Designing a minibinder against a DUF2845 domain-containing protein

A lone arginine supplied the only positive charge at a site otherwise made of acidic, polar and nonpolar residues. It sat on a helix of the target, a DUF2845 domain-containing protein from Pseudomonadota. Nothing here was measured; every structure and every effect on binding is a prediction.

Target sequence: MWNAIRAILALVAITLASTAWSSCNLSSARIGNILIKIGDTERRVIQADPDREVQLESQQGGAAGFRFDFHQRDVTIQVYVRSGRVTRICHLRG

Starting binder, 82 residues: SEQEREIVRVVLGLVDVDKEPGKMKFRVSSDVSAEELERELTEKLTEKIRGHPDYEPKVYVIRKGDELHIFVSFAKKPKANQ

The binder met the target mainly through three strands, while Glu38 on its second helix paired with that arginine, Arg43. Each step made one swap in the baseline, the best design up to that point.

1. K64I sent computed binding down. Lys64, on the binder's second strand, had hydrogen-bonded to the backbone of target Gln47, which isoleucine only grazed. Binder Ser73 also lost its hydrogen bond to target Gln55. A short hydrocarbon side chain probably could not stand in for a long hydrogen-bond donor, and lysine stayed.

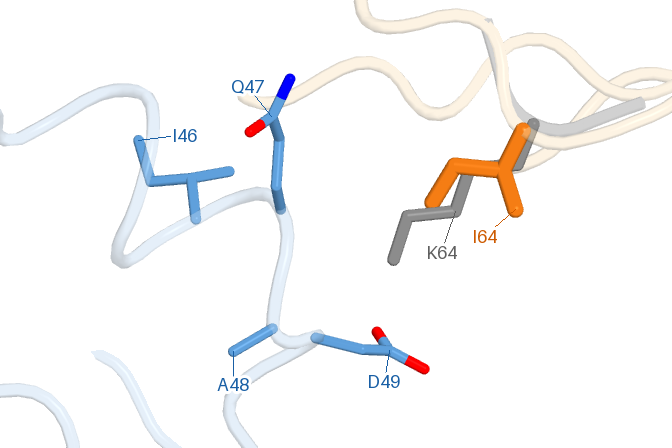
K64I near target Ile46, Gln47 and Asp49, with the old side chain gray, the new one orange and target residues blue. These views use one predicted model apiece and draw its polar contacts as dashes; a bond that most other predictions lack is treated as absent in the text.

2. With K23Y, computed binding went down. Lys23, on the binder's first strand, had formed salt bridges with target Asp49 and Glu53 and a hydrogen bond to the Pro50 backbone. Tyrosine offered only a hydrogen bond to Asp49, and binder Ser73 and Lys76 lost hydrogen bonds too. This acidic patch appeared to prefer a positive charge.

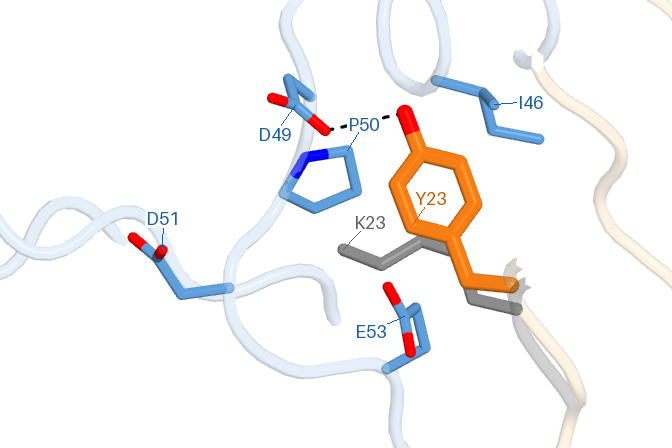
K23Y beside target Asp49, Pro50 and Glu53.

3. K25R left computed binding about level. Lys25, on the binder's first strand, had scarcely reached target Asp49, whereas arginine formed a salt bridge with it. Exposed ion pairs often gain little over contact with water, which may explain the result. The swap was not kept.

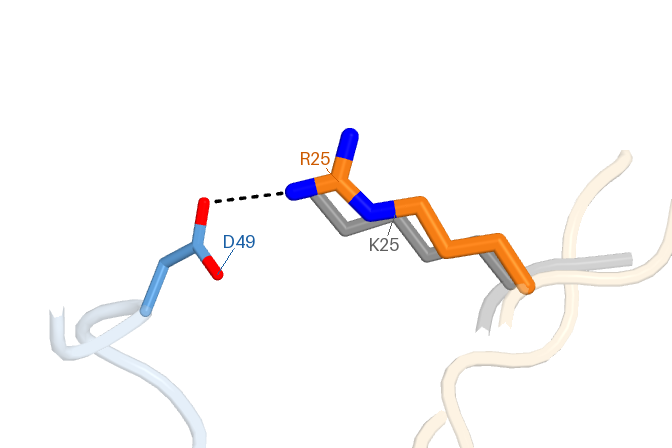
K25R beside target Asp49.

4. Y60E drove computed binding far down. Tyr60, on the binder's second strand, had rested against target Glu42, Arg43 and Ile46 and hydrogen-bonded to Glu42. The variant could not be placed reliably. Losing the ring while bringing a negative charge near Glu42 was the likely cause.

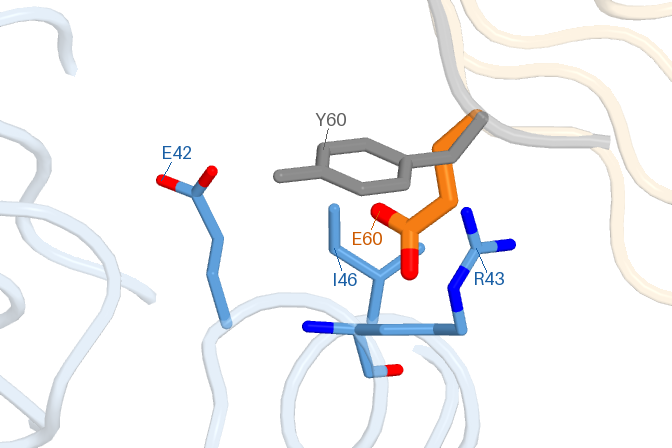
Y60E laid onto the baseline pose, with target Glu42, Arg43 and Ile46.

5. After K58L, computed binding went down. Lys58, on the binder's second strand, had both paired with target Glu42 and lain against Phe66. Leucine kept only the Phe66 contact, and hydrogen bonds from binder Ser73 and Lys76 disappeared. Nonpolar contact alone seemed insufficient, and the starting design remained the baseline.

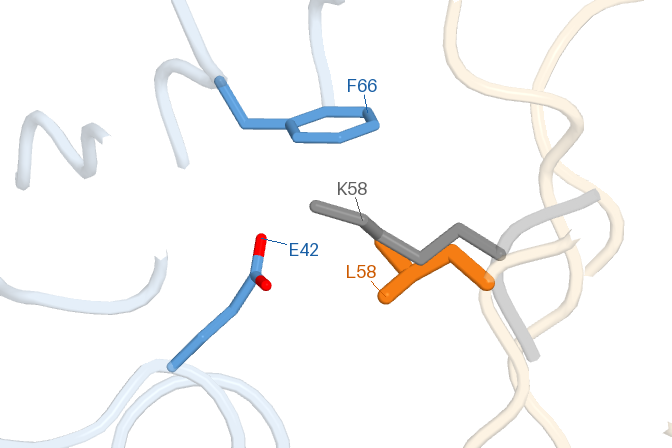
K58L with target Glu42 and Phe66.

6. Y60W sent computed binding up. Tryptophan gave up tyrosine's hydrogen bond to target Glu42 but still covered Glu42, Arg43 and Ile46, perhaps more fully with its larger ring system. Elsewhere, binder Ser73 gained a hydrogen bond to target Glu53, and the binder's Lys76 backbone gained one to target Gln55. Binder Lys23 lost its salt bridge to Glu53, and binder Phe71 left target Glu53 and Phe66. This design became the baseline.

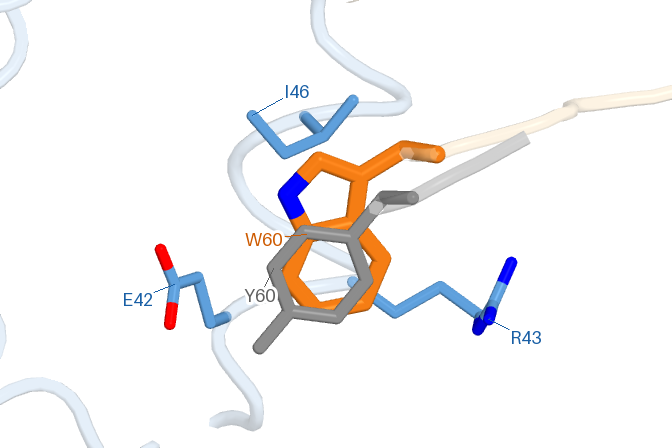
Y60W with target Glu42, Arg43 and Ile46.

7. S73R brought computed binding sharply down. On the binder's third strand, arginine replaced serine's hydrogen bond to target Glu53 with a salt bridge and close contact. However, binder Lys58 lost its hold on target Glu42 and Phe66. The bulky newcomer may have displaced a more valuable neighbor.

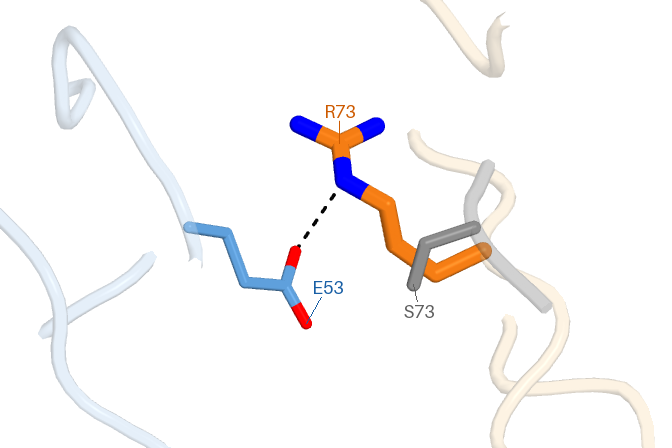
S73R beside target Glu53.

8. With K58V, computed binding went far down. No dependable complex emerged to compare with lysine's contacts to target Glu42 and Phe66. Valine, short and uncharged, could not form the salt bridge and probably had trouble reaching the ring.

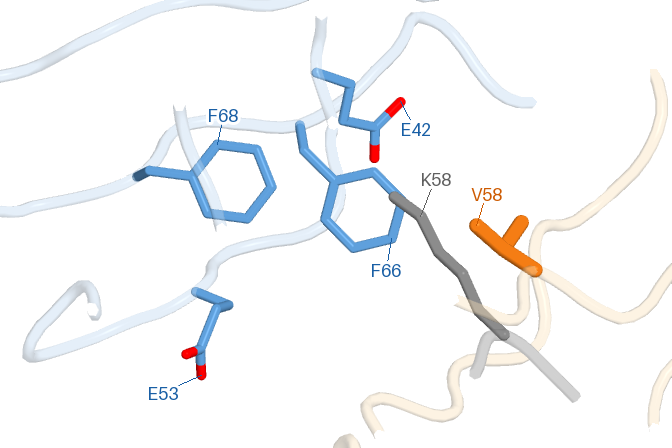
K58V with target Glu42, Glu53, Phe66 and Phe68.

9. K58Y also took computed binding far down, leaving the binder's placement uncertain. An aromatic ring might in principle suit target Phe66, but tyrosine, like leucine and valine, lacked the charge that had paired with target Glu42.

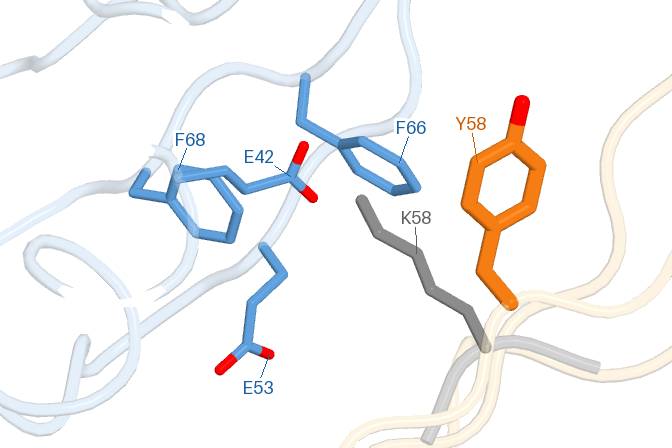
K58Y with target Glu42, Glu53, Phe66 and Phe68.

10. E38W pushed computed binding steeply down. Glu38, on the binder's second helix, had formed the salt bridge with target Arg43, and the variant gave no trustworthy arrangement. Either the lost charge or the added bulk could have been responsible.

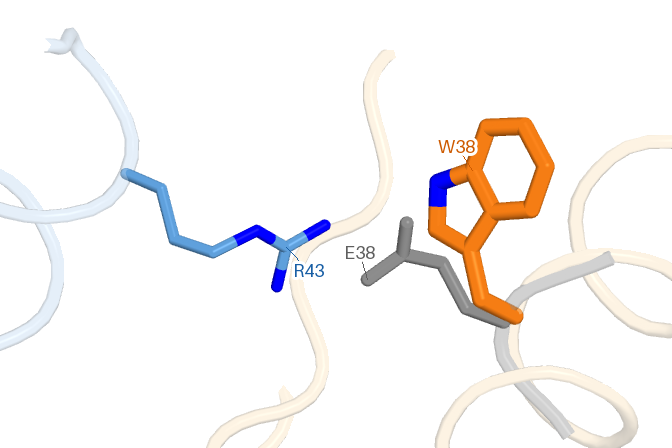
E38W laid onto the baseline pose, with target Arg43.

11. After V61E, computed binding went far down. Val61, on the binder's second strand, had only brushed target Arg43, and the variant had no reliable placement, so contacts did not explain the loss. Because strand side chains alternate in direction, the new charge may have pointed into the binder's own core.

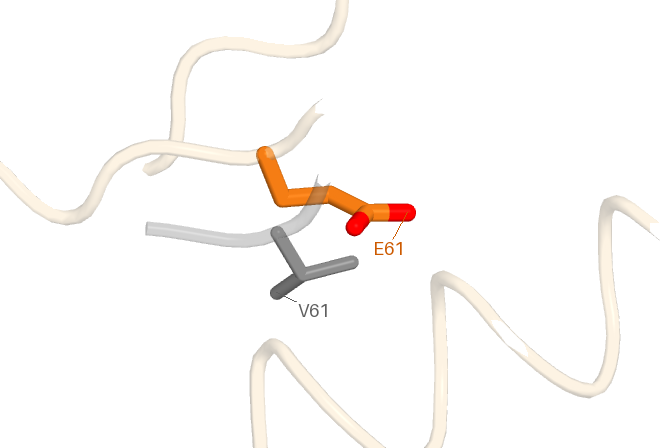
V61E, with no target residue close enough to be drawn.

12. E38Q sent computed binding far down, with no convincing complex. Glutamine is nearly the size of glutamate but cannot form its salt bridge with target Arg43. Together with step 10, this suggested that the negative charge itself mattered.

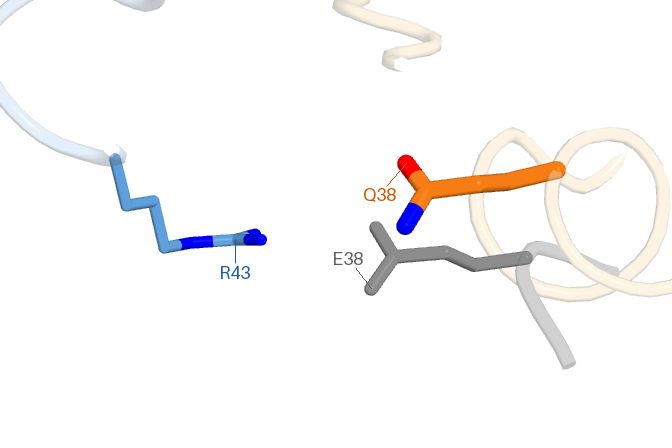
E38Q beside target Arg43.

13. With F74M, computed binding went down. At this position on the binder's third strand, both phenylalanine and methionine made only glancing contact with target Gln55. The interface offered no explanation, though the ring may have supported the binder's fold.

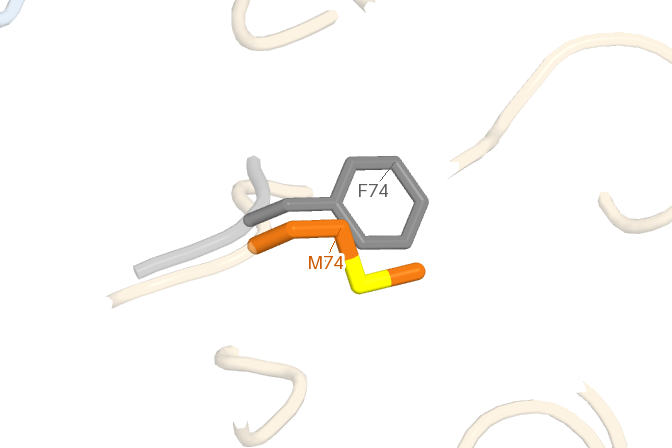
F74M, with no target residue near enough to show.

14. K76M left computed binding essentially unchanged. On the binder's third strand, methionine kept the backbone hydrogen bond to target Gln55 and added packing against Gln55 and Glu57. Lysine's charge seemed dispensable, but the extra contact brought no clear gain, so Lys76 stayed.

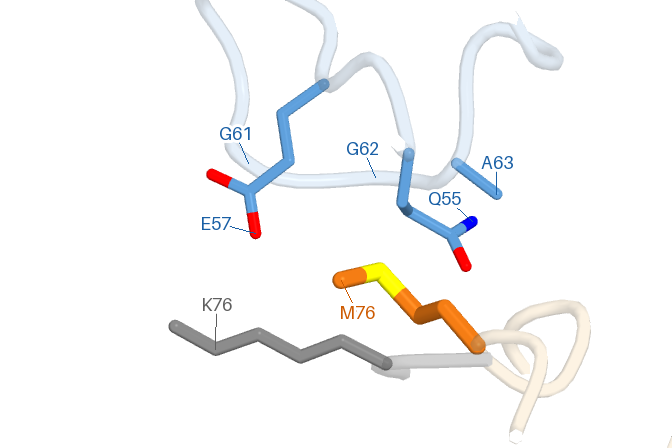
K76M near target Gln55, Glu57 and Gly61 to Ala63.

15. K76H drove computed binding far down. Lysine's backbone had bonded to target Gln55, but the histidine variant could not be positioned with confidence. Since methionine was tolerated, lost charge was an unlikely cause; a rigid ring may have fitted less well than a flexible chain.

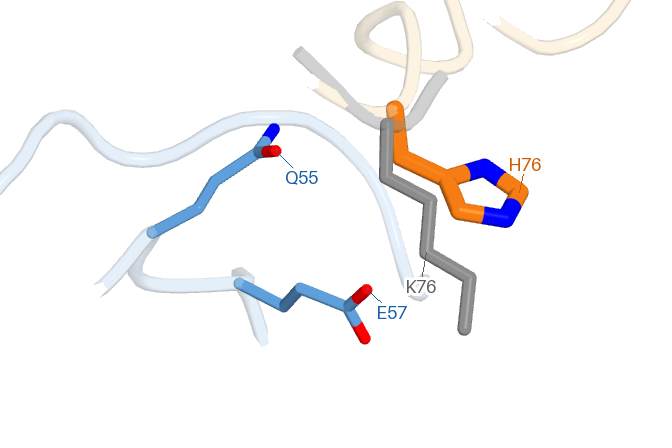
K76H laid onto the baseline pose, with target Gln55 and Glu57.

16. With K58R, computed binding went up. Arginine preserved lysine's salt bridge to target Glu42 and its contact with Phe66, and added a salt bridge to Glu53. Its broad guanidinium group apparently spanned the two acids, supplying a charge that leucine, valine and tyrosine had lacked. The swap joined Y60W in the baseline.

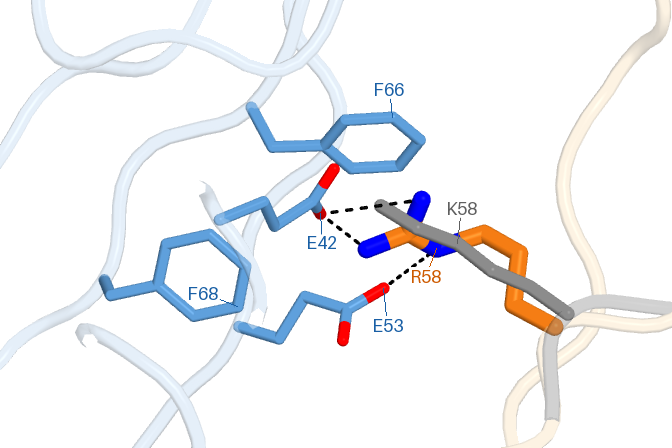
K58R with target Glu42, Glu53, Phe66 and Phe68.

17. After F71Q, computed binding held about steady. Phe71, on the binder's third strand, had leaned on target Ile46 and Asp49, while glutamine kept only the Ile46 contact. The ring seemed inessential in this baseline, but the swap was not carried forward.

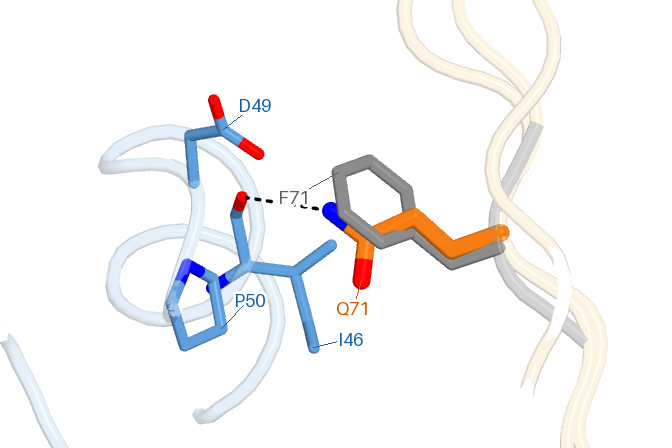
F71Q near target Ile46, Asp49 and Pro50.

The best design carried Y60W and K58R. Its computed binding was far above that of the start, and its interface was predicted with confidence.

Final binder: SEQEREIVRVVLGLVDVDKEPGKMKFRVSSDVSAEELERELTEKLTEKIRGHPDYEPRVWVIRKGDELHIFVSFAKKPKANQ

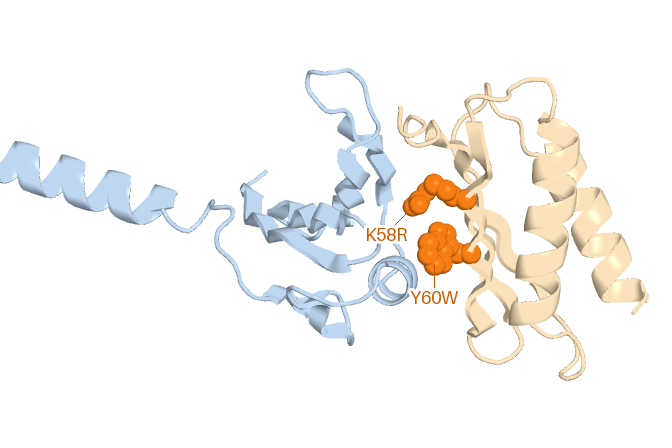
The final complex, with the target pale blue, the binder pale orange and the Y60W and K58R side chains as orange spheres.

Against this target, the predictions favored a large aromatic side chain surrounded by matching charges. Binder position 60 did best with tryptophan, lying across target Glu42, Arg43 and Ile46. Position 58 called for a long, positive side chain, preferably arginine, to reach target Glu42 and Glu53 while resting on Phe66. Binder Glu38 was favored opposite target Arg43, binder Lys23 beside target Asp49 and Pro50, and binder Lys64 as a donor to the target's Gln47 backbone. Serine suited binder position 73, and position 76 accepted flexible lysine or methionine.

The predictions argued against removing the binder's charges at 23, 38, 58 or 64, and against glutamate at 60 or 61, arginine at 73, methionine at 74 and histidine at 76. They favored an added salt bridge where the existing contacts survived, as at 58, although position 25 showed that even then it need not raise computed binding.